This site on a bacterial YdhG-like domain-containing protein posed a mixed chemical problem. Its strands and loops offered tyrosine rings and aliphatic side chains to be covered, interspersed with hydroxyls and positive charges that are costly to bury without a partner.

Target sequence: MPTRQATKRLVKKTGPTRRAGAARPARPESIDEYLAAVPVDKRRALAKLRTQIRAAAPEATEGISYGVPTFKLEGRLLVSFGAAVAHCSLYGVNGTDATGAQLTELESYDTSGKGTVRFAADKPLPQALVTKLVKARIARLKKASGTTSRVNDVAAPRWRR

Starting 63-residue minibinder: MEEYKKEIIKYLKSLGFNPSENSEISDEFFIMAEKLKDNHGKPIYIEQFKKFLKDKYPEIKVQ

Co-folded model of the target and the binder:
């Protein structure tokens, strides 16, 4: 049993209505709550990233989607971010600027195929890079809403039929 | 790109999910799968992914 059995001993862990089972931490309801549960080095790095995304997309709204900090623009997913075991991640970006040109600034960061940029808590993304990634994502969302393109997203036979 | 889609599908199959290569793959799907992969498929992240699938891709199940 966790040592949280005292009636008033330490409820600053974001008032659980009761002691939750050890296998399921409470799902955060806000980015503030998410960050409070992250180790301090990653918390500082992700708080910086959050501010950087706000600056790049001031009209976006923020919240939690399926356990992950998420920004939305006009109701559509813009980017997400979070702490992993060994790093921090920015999700939903690819390695290009708004014109499609490769971002050489990403060469010093670990990236994954379709749109994740990973960074160590002590090597945060520079503001200029975050701005380029976010604005490129905004441009892709605008192209999708202004065109009929969805050919790569044809309905899967299983879930549509 | 198609190679990355195949890699994500292969990873999810290794965890017991049944996506197909013909599944609709949204940006949100890639983000959720990337988060799961980033965290090595640990149980709490599998729970989050299952909830996402229940809401958006109910045809994809754990086999």
């Amino acid at each position: 049993m966790p040592t949280r059995q005292a009636t008033k001993r330490l409820v600053k862990k974001t008032g659980p209505t009761r002691r939750a089972g050890a296998a399921r931490p409470a799902r955060p309801e806000s980015i503030d709550e998410y960050l409070a549960a992250v180790p301090v080095d990653k918390r500082r790095a992700l708080a910086k990233l959050r501010t950087q995304i706000r600056a790049a997309a001031p009209e976006a709204t923020e919240g939690i989607s399926y356990g992950v900090p998420t920004f939305k623009l006009e109701g559509r997913l813009l980017v997400s971010f979070g702490a992993a075991v060994a790093h921090c991640s920015l999700y939903g970006v690819n390695g290009t600027d708004a014109t499609g040109a490769q971002l050489t600034e990403l060469e010093s960061y670990d990236t994954s195929g379709k749109g994740t940029v990973r960074f160590a808590a002590d090597k945060p993304l520079p503001q200029a890079l975050v701005t380029k990634l976010v604005k490129a994502r905004i441009a892709r969302l605008k192209k999708a809403s202004g065109t009929t393109s969805r050919v790569n997203d044809v309905a899967a036979p299983r879930w549509r039929r | 790109m198609e190679e990355y889609k195949k890699e994500i599908i292969k990873y999810l199959k290794s965890l017991g999910f049944n996506p197909s290569e013909n599944s609709e793959i949204s940006d949100e799907f890639f983000i959720m799968a990337e988060k799961l992969k980033d965290n090595h498929g640990k149980p709490i992240y599998i729970e989050q992914f299952k909830k996402f699938l229940k809401d958006k891709y109910p045809e994809i199940k754990v086999q």

Nothing was measured in a lab: all structures and effects were computed.

At the start, the binder's helix 2 lay across target Leu77 and Tyr91, helix 3 met target Tyr66, and helix 1 touched target Gly113 and Lys114. Each trial was built on, and compared with, the best design so far, called the template.

## Trial 1: E34K

With E34K, predicted binding was weakened relative to the template. Binder Glu34, in helix 2, had rested on target Tyr91 and hydrogen-bonded to target Thr116. The lysine variant could not be placed reliably, but a positive charge near target Arg118 was a plausible liability. The template stayed.

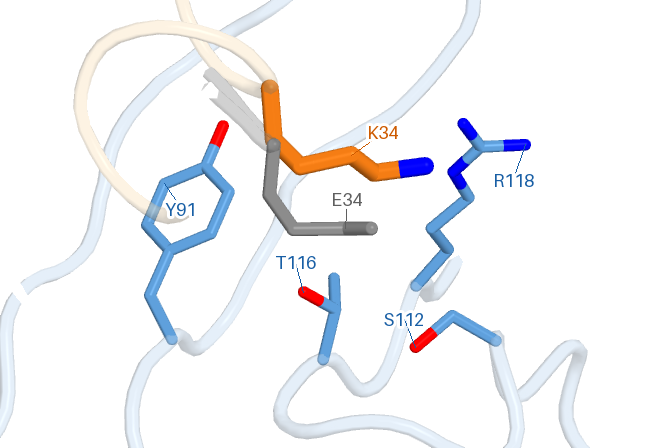
E34K near target Tyr91, Thr116 and Arg118, with the old side chain gray, the new one orange and target residues blue. Here and below, any dashes link polar atoms that lie close in one sampled model; the description keeps to bonds found in a majority of the models.

## Trial 2: K35E and E59D

K35E with E59D was predicted to weaken binding greatly. Binder Lys35, in helix 2, had lain against target Val68 and Tyr91 and hydrogen-bonded to the Tyr66 backbone, a bond glutamate could not donate. Binder Glu59, in a loop, had no lasting contact. The pair was dropped, with no dependable pose and no way to divide the blame.

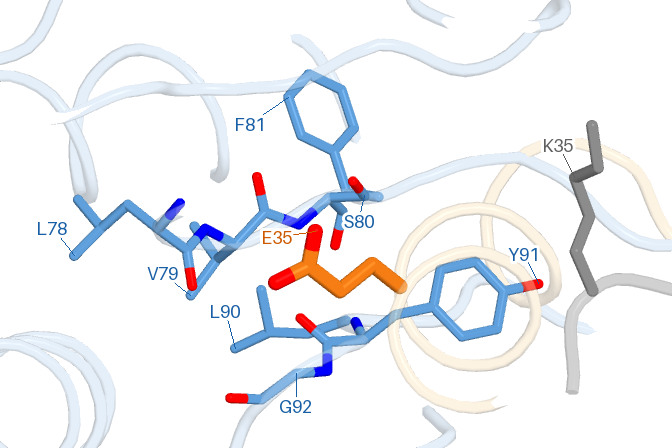
K35E laid onto the template's pose, near target Ser80, Phe81 and Tyr91.

## Trial 3: E34Q and K51R

In the calculations, E34Q with K51R appeared to compromise binding severely. Glutamine removed the charge from the binder's partner for target Thr116, while arginine broadened a helix 3 side chain that had leaned on target Tyr66. The pose became uncertain, either change could have been responsible, and neither was kept.

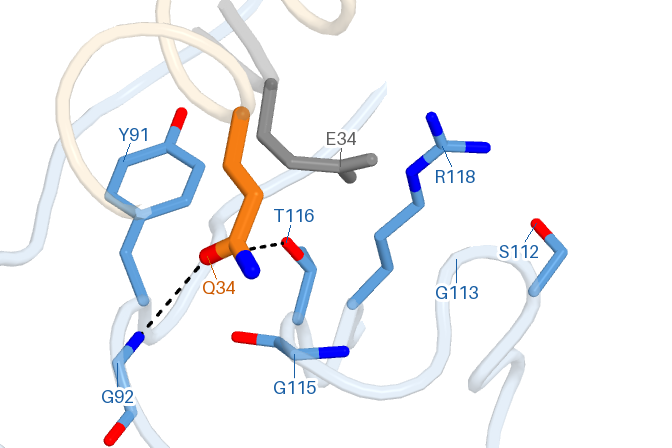
E34Q near target Tyr91, Thr116 and Arg118.

## Trial 4: M1G

Against the template, M1G came out better in predicted binding. The binder's N-terminal methionine had only grazed target Lys114, and glycine made no persistent contact. Binder Glu34 gained a contact with target Gly113, though that hardly explained the improvement. This variant became the template.

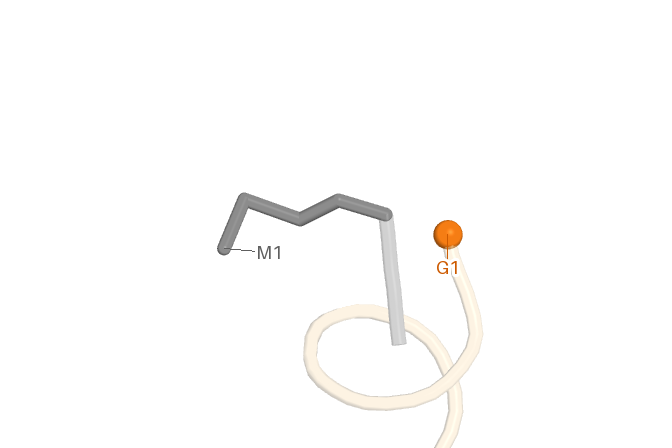
M1G, with no target residue close enough to be drawn.

## Trial 5: E34Y

For E34Y, the prediction was much weaker binding than the template's. Binder Glu34 had touched target Gly113 and hydrogen-bonded to Thr116, whereas tyrosine merely brushed target Tyr91, Ser112 and Thr116. The binder shifted, separating its Tyr4 from target Gly113 and its Gln48 from target Gly67. A neutral ring seemed a poor substitute for the acid and was discarded.

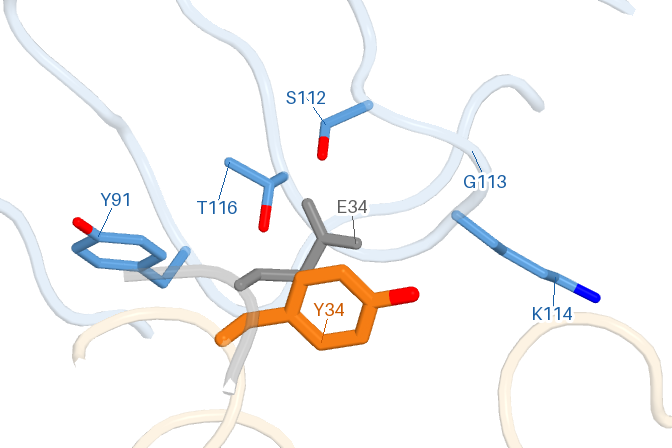
E34Y near target Tyr91, Ser112 and Thr116.

## Trial 6: S23P and N39Q

S23P with N39Q was expected to reduce binding sharply. Binder Ser23 sat in a loop without regular target contact, while binder Asn39, in helix 2, had touched target Ala84. Proline restricts the backbone and glutamine lengthens the amide side chain, but no reliable pose emerged to show which mattered. Both were left behind.

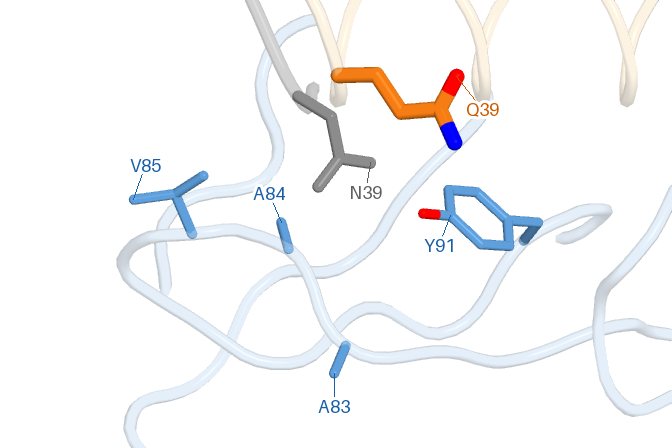
N39Q near target Ala83, Ala84 and Val85.

## Trial 7: N39Q

Modelled alone, N39Q appeared to impair binding badly, so it needed no help from the proline. The placement was again uncertain. Perhaps the extra methylene pushed the amide too far for the space beside target Ala84. The template kept Asn39.

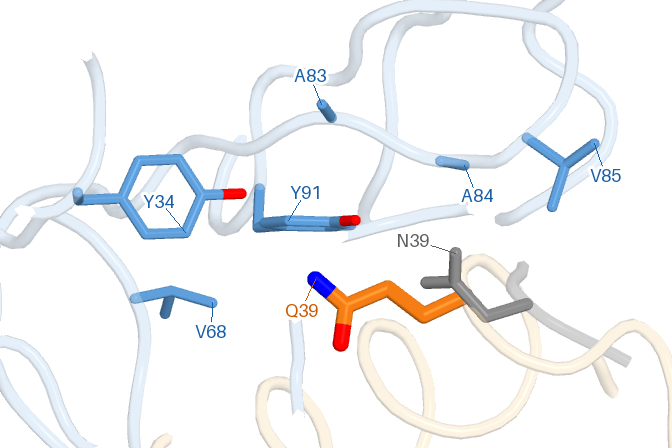
N39Q near target Tyr34, Ala83, Ala84 and Tyr91.

## Trial 8: Q48I

Compared with the template, Q48I was far worse in computed binding. Binder Gln48, in helix 3, had nestled against target Tyr66 and Gly67. The variant gave no trustworthy pose, but a branched, nonpolar side chain may have suited the exposed loop backbone less than a flexible amide did. It was rejected.

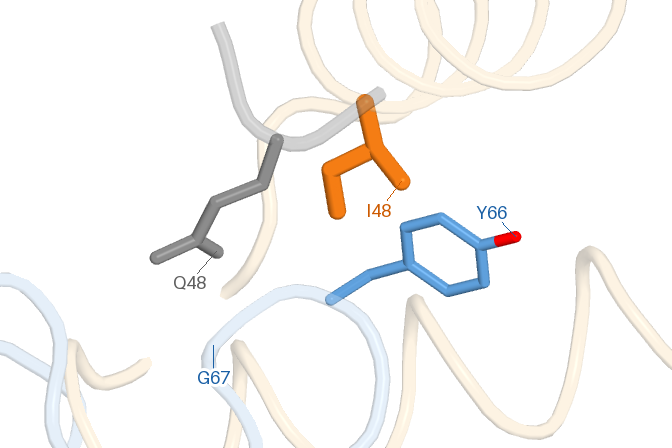
Q48I laid onto the template's pose, beside target Tyr66 and Gly67.

## Trial 9: E34K

On the template carrying Gly1, E34K left predicted binding greatly weakened. The binder's lysine traded the glutamate's contacts with target Gly113 and Thr116 for packing and a backbone hydrogen bond at target Lys114. The pose moved, and binder Asp38 lost its packing against target His87. The new bond apparently could not compensate, and Glu34 stayed.

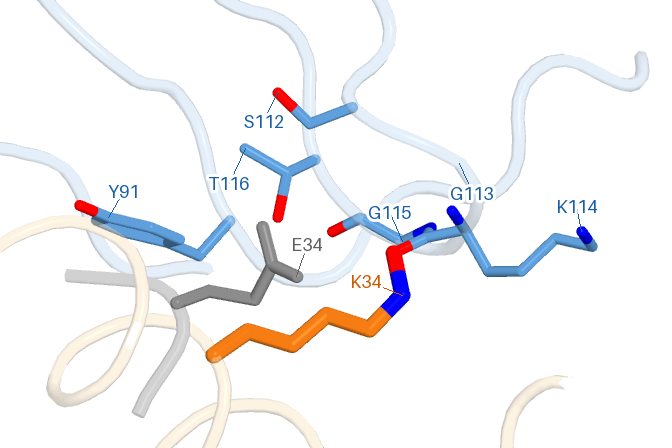
E34K near target Gly113, Lys114 and Thr116.

## Trial 10: F52R

F52R was predicted to lower binding substantially. Binder Phe52, in helix 3, had pressed against target Tyr66. Arginine replaced that hydrophobic ring with a flexible, charged group, probably a poorer cover for the tyrosine, although the pose was too uncertain to tell. The template was retained.

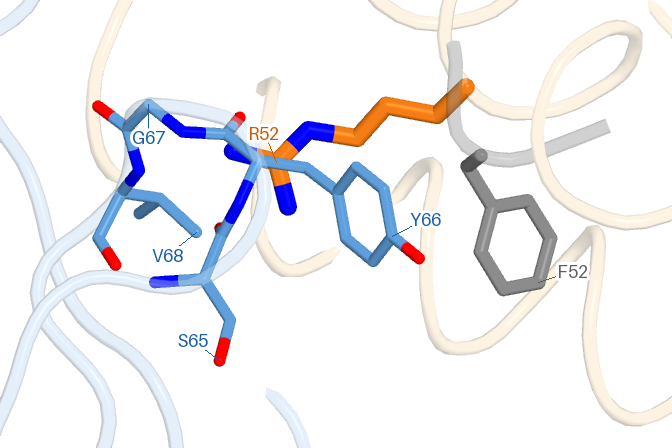
F52R laid onto the template's pose, near target Ser65, Tyr66 and Val68.

## Trial 11: E28A

According to the modelling, E28A appeared to undermine binding severely, so it was set aside. Binder Glu28, in helix 2, had packed against target Leu77. No convincing pose remained, but alanine lacks both the acid and the carbon stretch that may have covered the leucine.

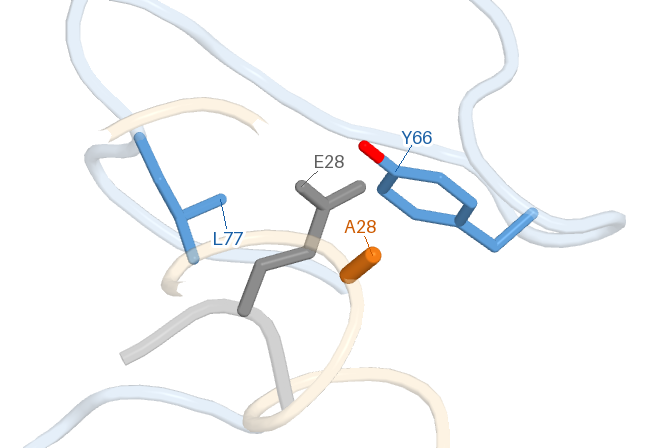
E28A near target Tyr66 and Leu77.

## Trial 12: G1M and N39Q

Set against the template, G1M with N39Q was far worse in predicted binding. The pair restored the binder's terminal methionine and lengthened its amide beside target Ala84, leaving no reliable placement. Each substitution had already looked unfavorable separately, and neither was carried forward.

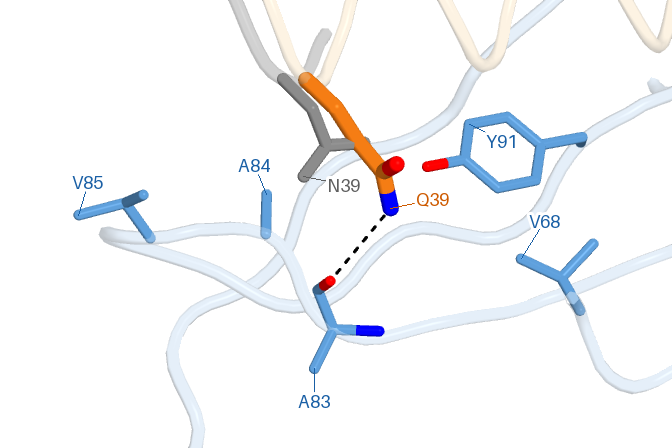
N39Q near target Val68, Ala84 and Tyr91.

## Trial 13: M32W

With M32W, computed binding fell far below the template's. At this helix 2 position, tryptophan touched target Tyr66 as methionine had. However, the binder shifted: its Tyr4 and Glu34 left target Gly113, and its Gln48 left target Gly67. The rigid indole may have been too bulky, and Met32 stayed.

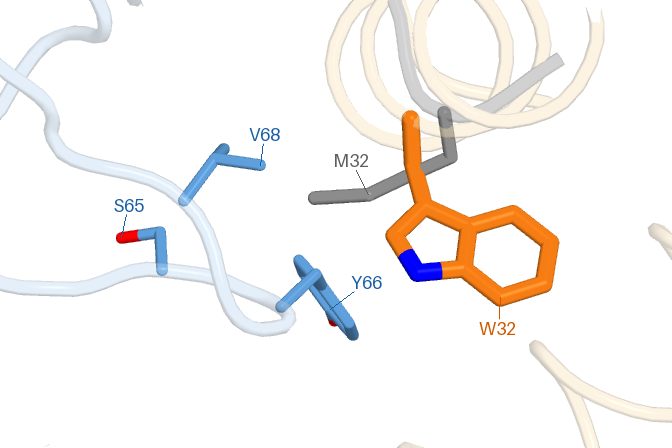
M32W near target Ser65, Tyr66 and Val68.

## Trial 14: K35A and D38E

K35A with D38E was predicted to improve binding greatly. In helix 2, binder Ala35 still touched target Tyr91 but gave up the lysine's contacts with target Val68 and the Tyr66 backbone. Binder Glu38 preserved the aspartate's hydrogen bonds to target His87, Ser89 and Tyr91 and its salt bridge to Arg118. It added packing against target Ala84 and a backbone-to-backbone hydrogen bond with Val85.

As the pose adjusted, binder Ile31 reached target Ser80 and binder Met32 reached target Ser65 and Val68, while binder Glu34 lost its Gly113 contact and Thr116 hydrogen bond. A smaller side chain beside a longer acid may have seated the helix better, but neither substitution was tested alone. The pair entered the template.

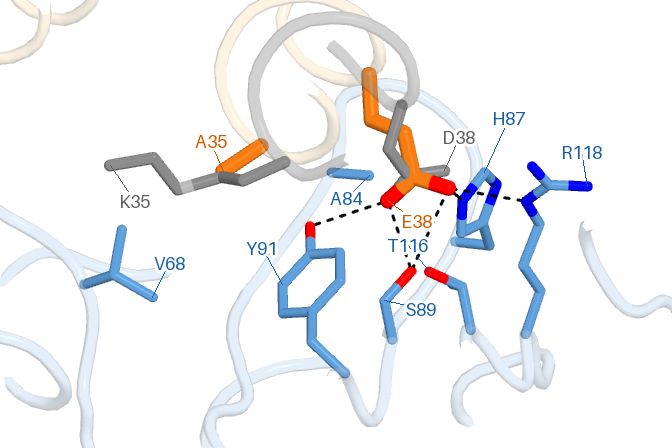
D38E and K35A near target His87, Ser89, Tyr91 and Arg118.

## Trial 15: P19L and D27E

In the predictions, P19L with D27E appeared to compromise binding heavily. Binder position 19, in a loop, had no stable target contact either way. In helix 2, binder Glu27 extended the aspartate's salt bridge with target Arg137 to include Arg140. The binder moved, regaining the bond from its Glu34 to target Thr116 but losing packing at target Gly113, Lys114 and Ser80. The pair was discarded.

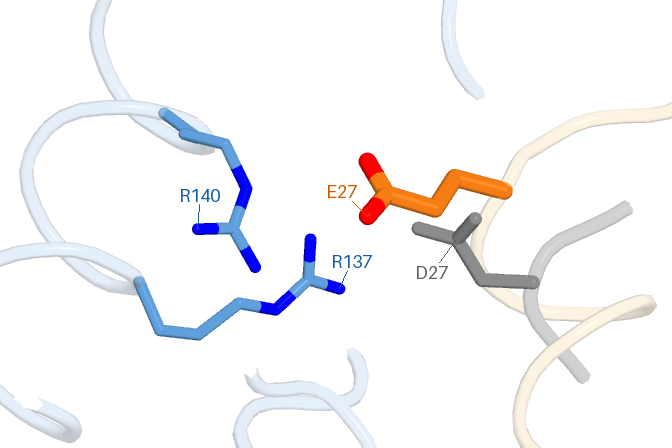
D27E beside target Arg137 and Arg140.

## Trial 16: D27E

Relative to the template, D27E alone was far worse in modelled binding. The glutamate again paired with both target arginines, and the pose again shifted. Binder Leu12, Phe17 and Ile25 met target Trp159, while binder Tyr4 and Phe30 lost their hold on the target's Gly113–Lys114 loop. The longer acid may have gained its extra salt bridge at the expense of overall fit, so Asp27 remained.

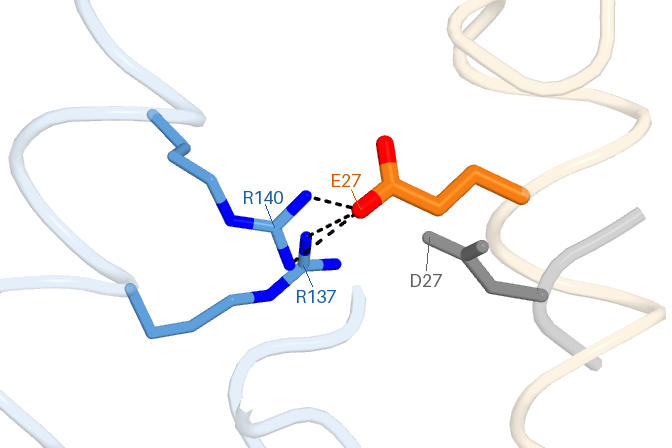
D27E near target Arg137 and Arg140.

## Trial 17: N39Q

On the current template, N39Q brought a large drop in predicted binding. Binder Asn39 had hydrogen-bonded to the backbone of target Ala83, whereas glutamine bonded to target Tyr34. The shifted binder picked up target Trp159 and Arg160 but lost packing on Gly113 and Lys114. The shorter amide again seemed the better fit and was kept.

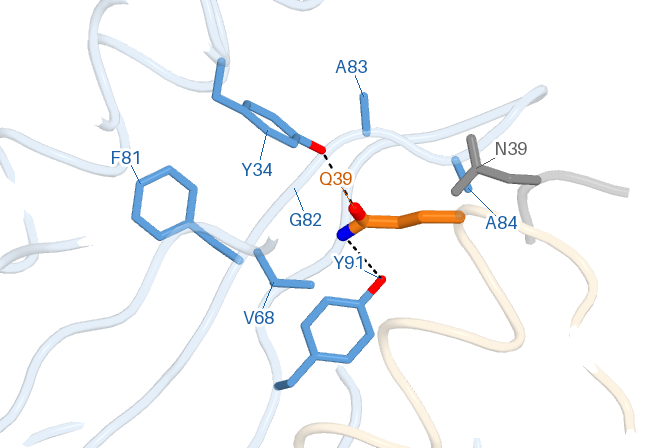
N39Q near target Tyr34, Ala83 and Ala84.

## Trial 18: P19L

P19L alone was predicted to weaken binding. Neither residue made a sustained target contact, yet binder Ile31 lost target Ser80 and binder Glu47 lost its salt bridge to target Arg27. Proline may have helped indirectly by stiffening the binder's loop. The template was unchanged.

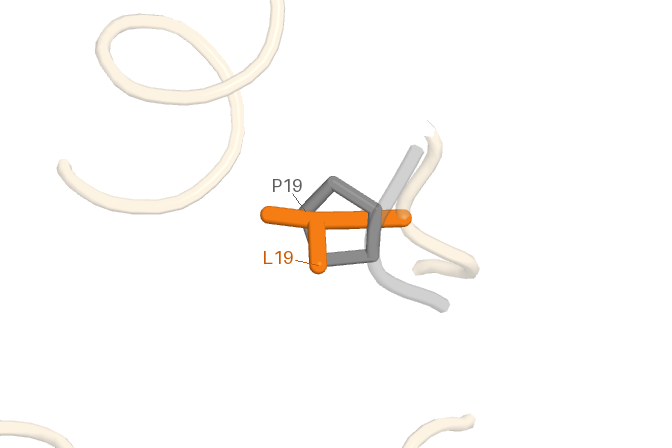
P19L, with no target residue near enough to be shown.

## The resulting design

The overall best came from trial 14 and carried M1G, K35A and D38E. Its modelled interface was confident, and its predicted binding was far better than the starting design's.

Final sequence: GEEYKKEIIKYLKSLGFNPSENSEISDEFFIMAEALKENHGKPIYIEQFKKFLKDKYPEIKVQ

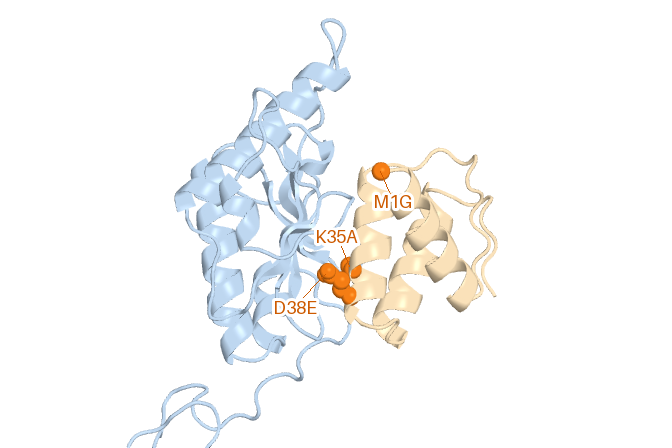
The whole final complex, with the target pale blue, the binder pale orange and the side chains that differ from the start as orange spheres.

The predictions favored an acid at binder position 38 engaging target His87, Ser89, Tyr91 and Arg118, best as glutamate paired with alanine at 35. They also favored binder Glu34, which ended up bridging to target Arg118, the short Asp27 facing target Arg137, and the short Asn39 at the target Ala83 backbone.

For packing, the preferred arrangement had binder Glu28 and Ile31 over target Leu77, with Ile31 also on Tyr91, although position 31 was never varied. Target Tyr66 was surrounded by the binder's flexible Met32, polar Gln48 and aromatic Phe52, along with Lys51 and Asp55. Away from the main contacts, binder Gly1 and Pro19 were preferred.

The predictions argued against lysine or tyrosine at binder position 34, longer side chains at 27 and 39, alanine at 28, tryptophan at 32, isoleucine at 48 and arginine at 52. They also cautioned against gaining a new polar contact while giving up the binder's packing on target Gly113 and Lys114.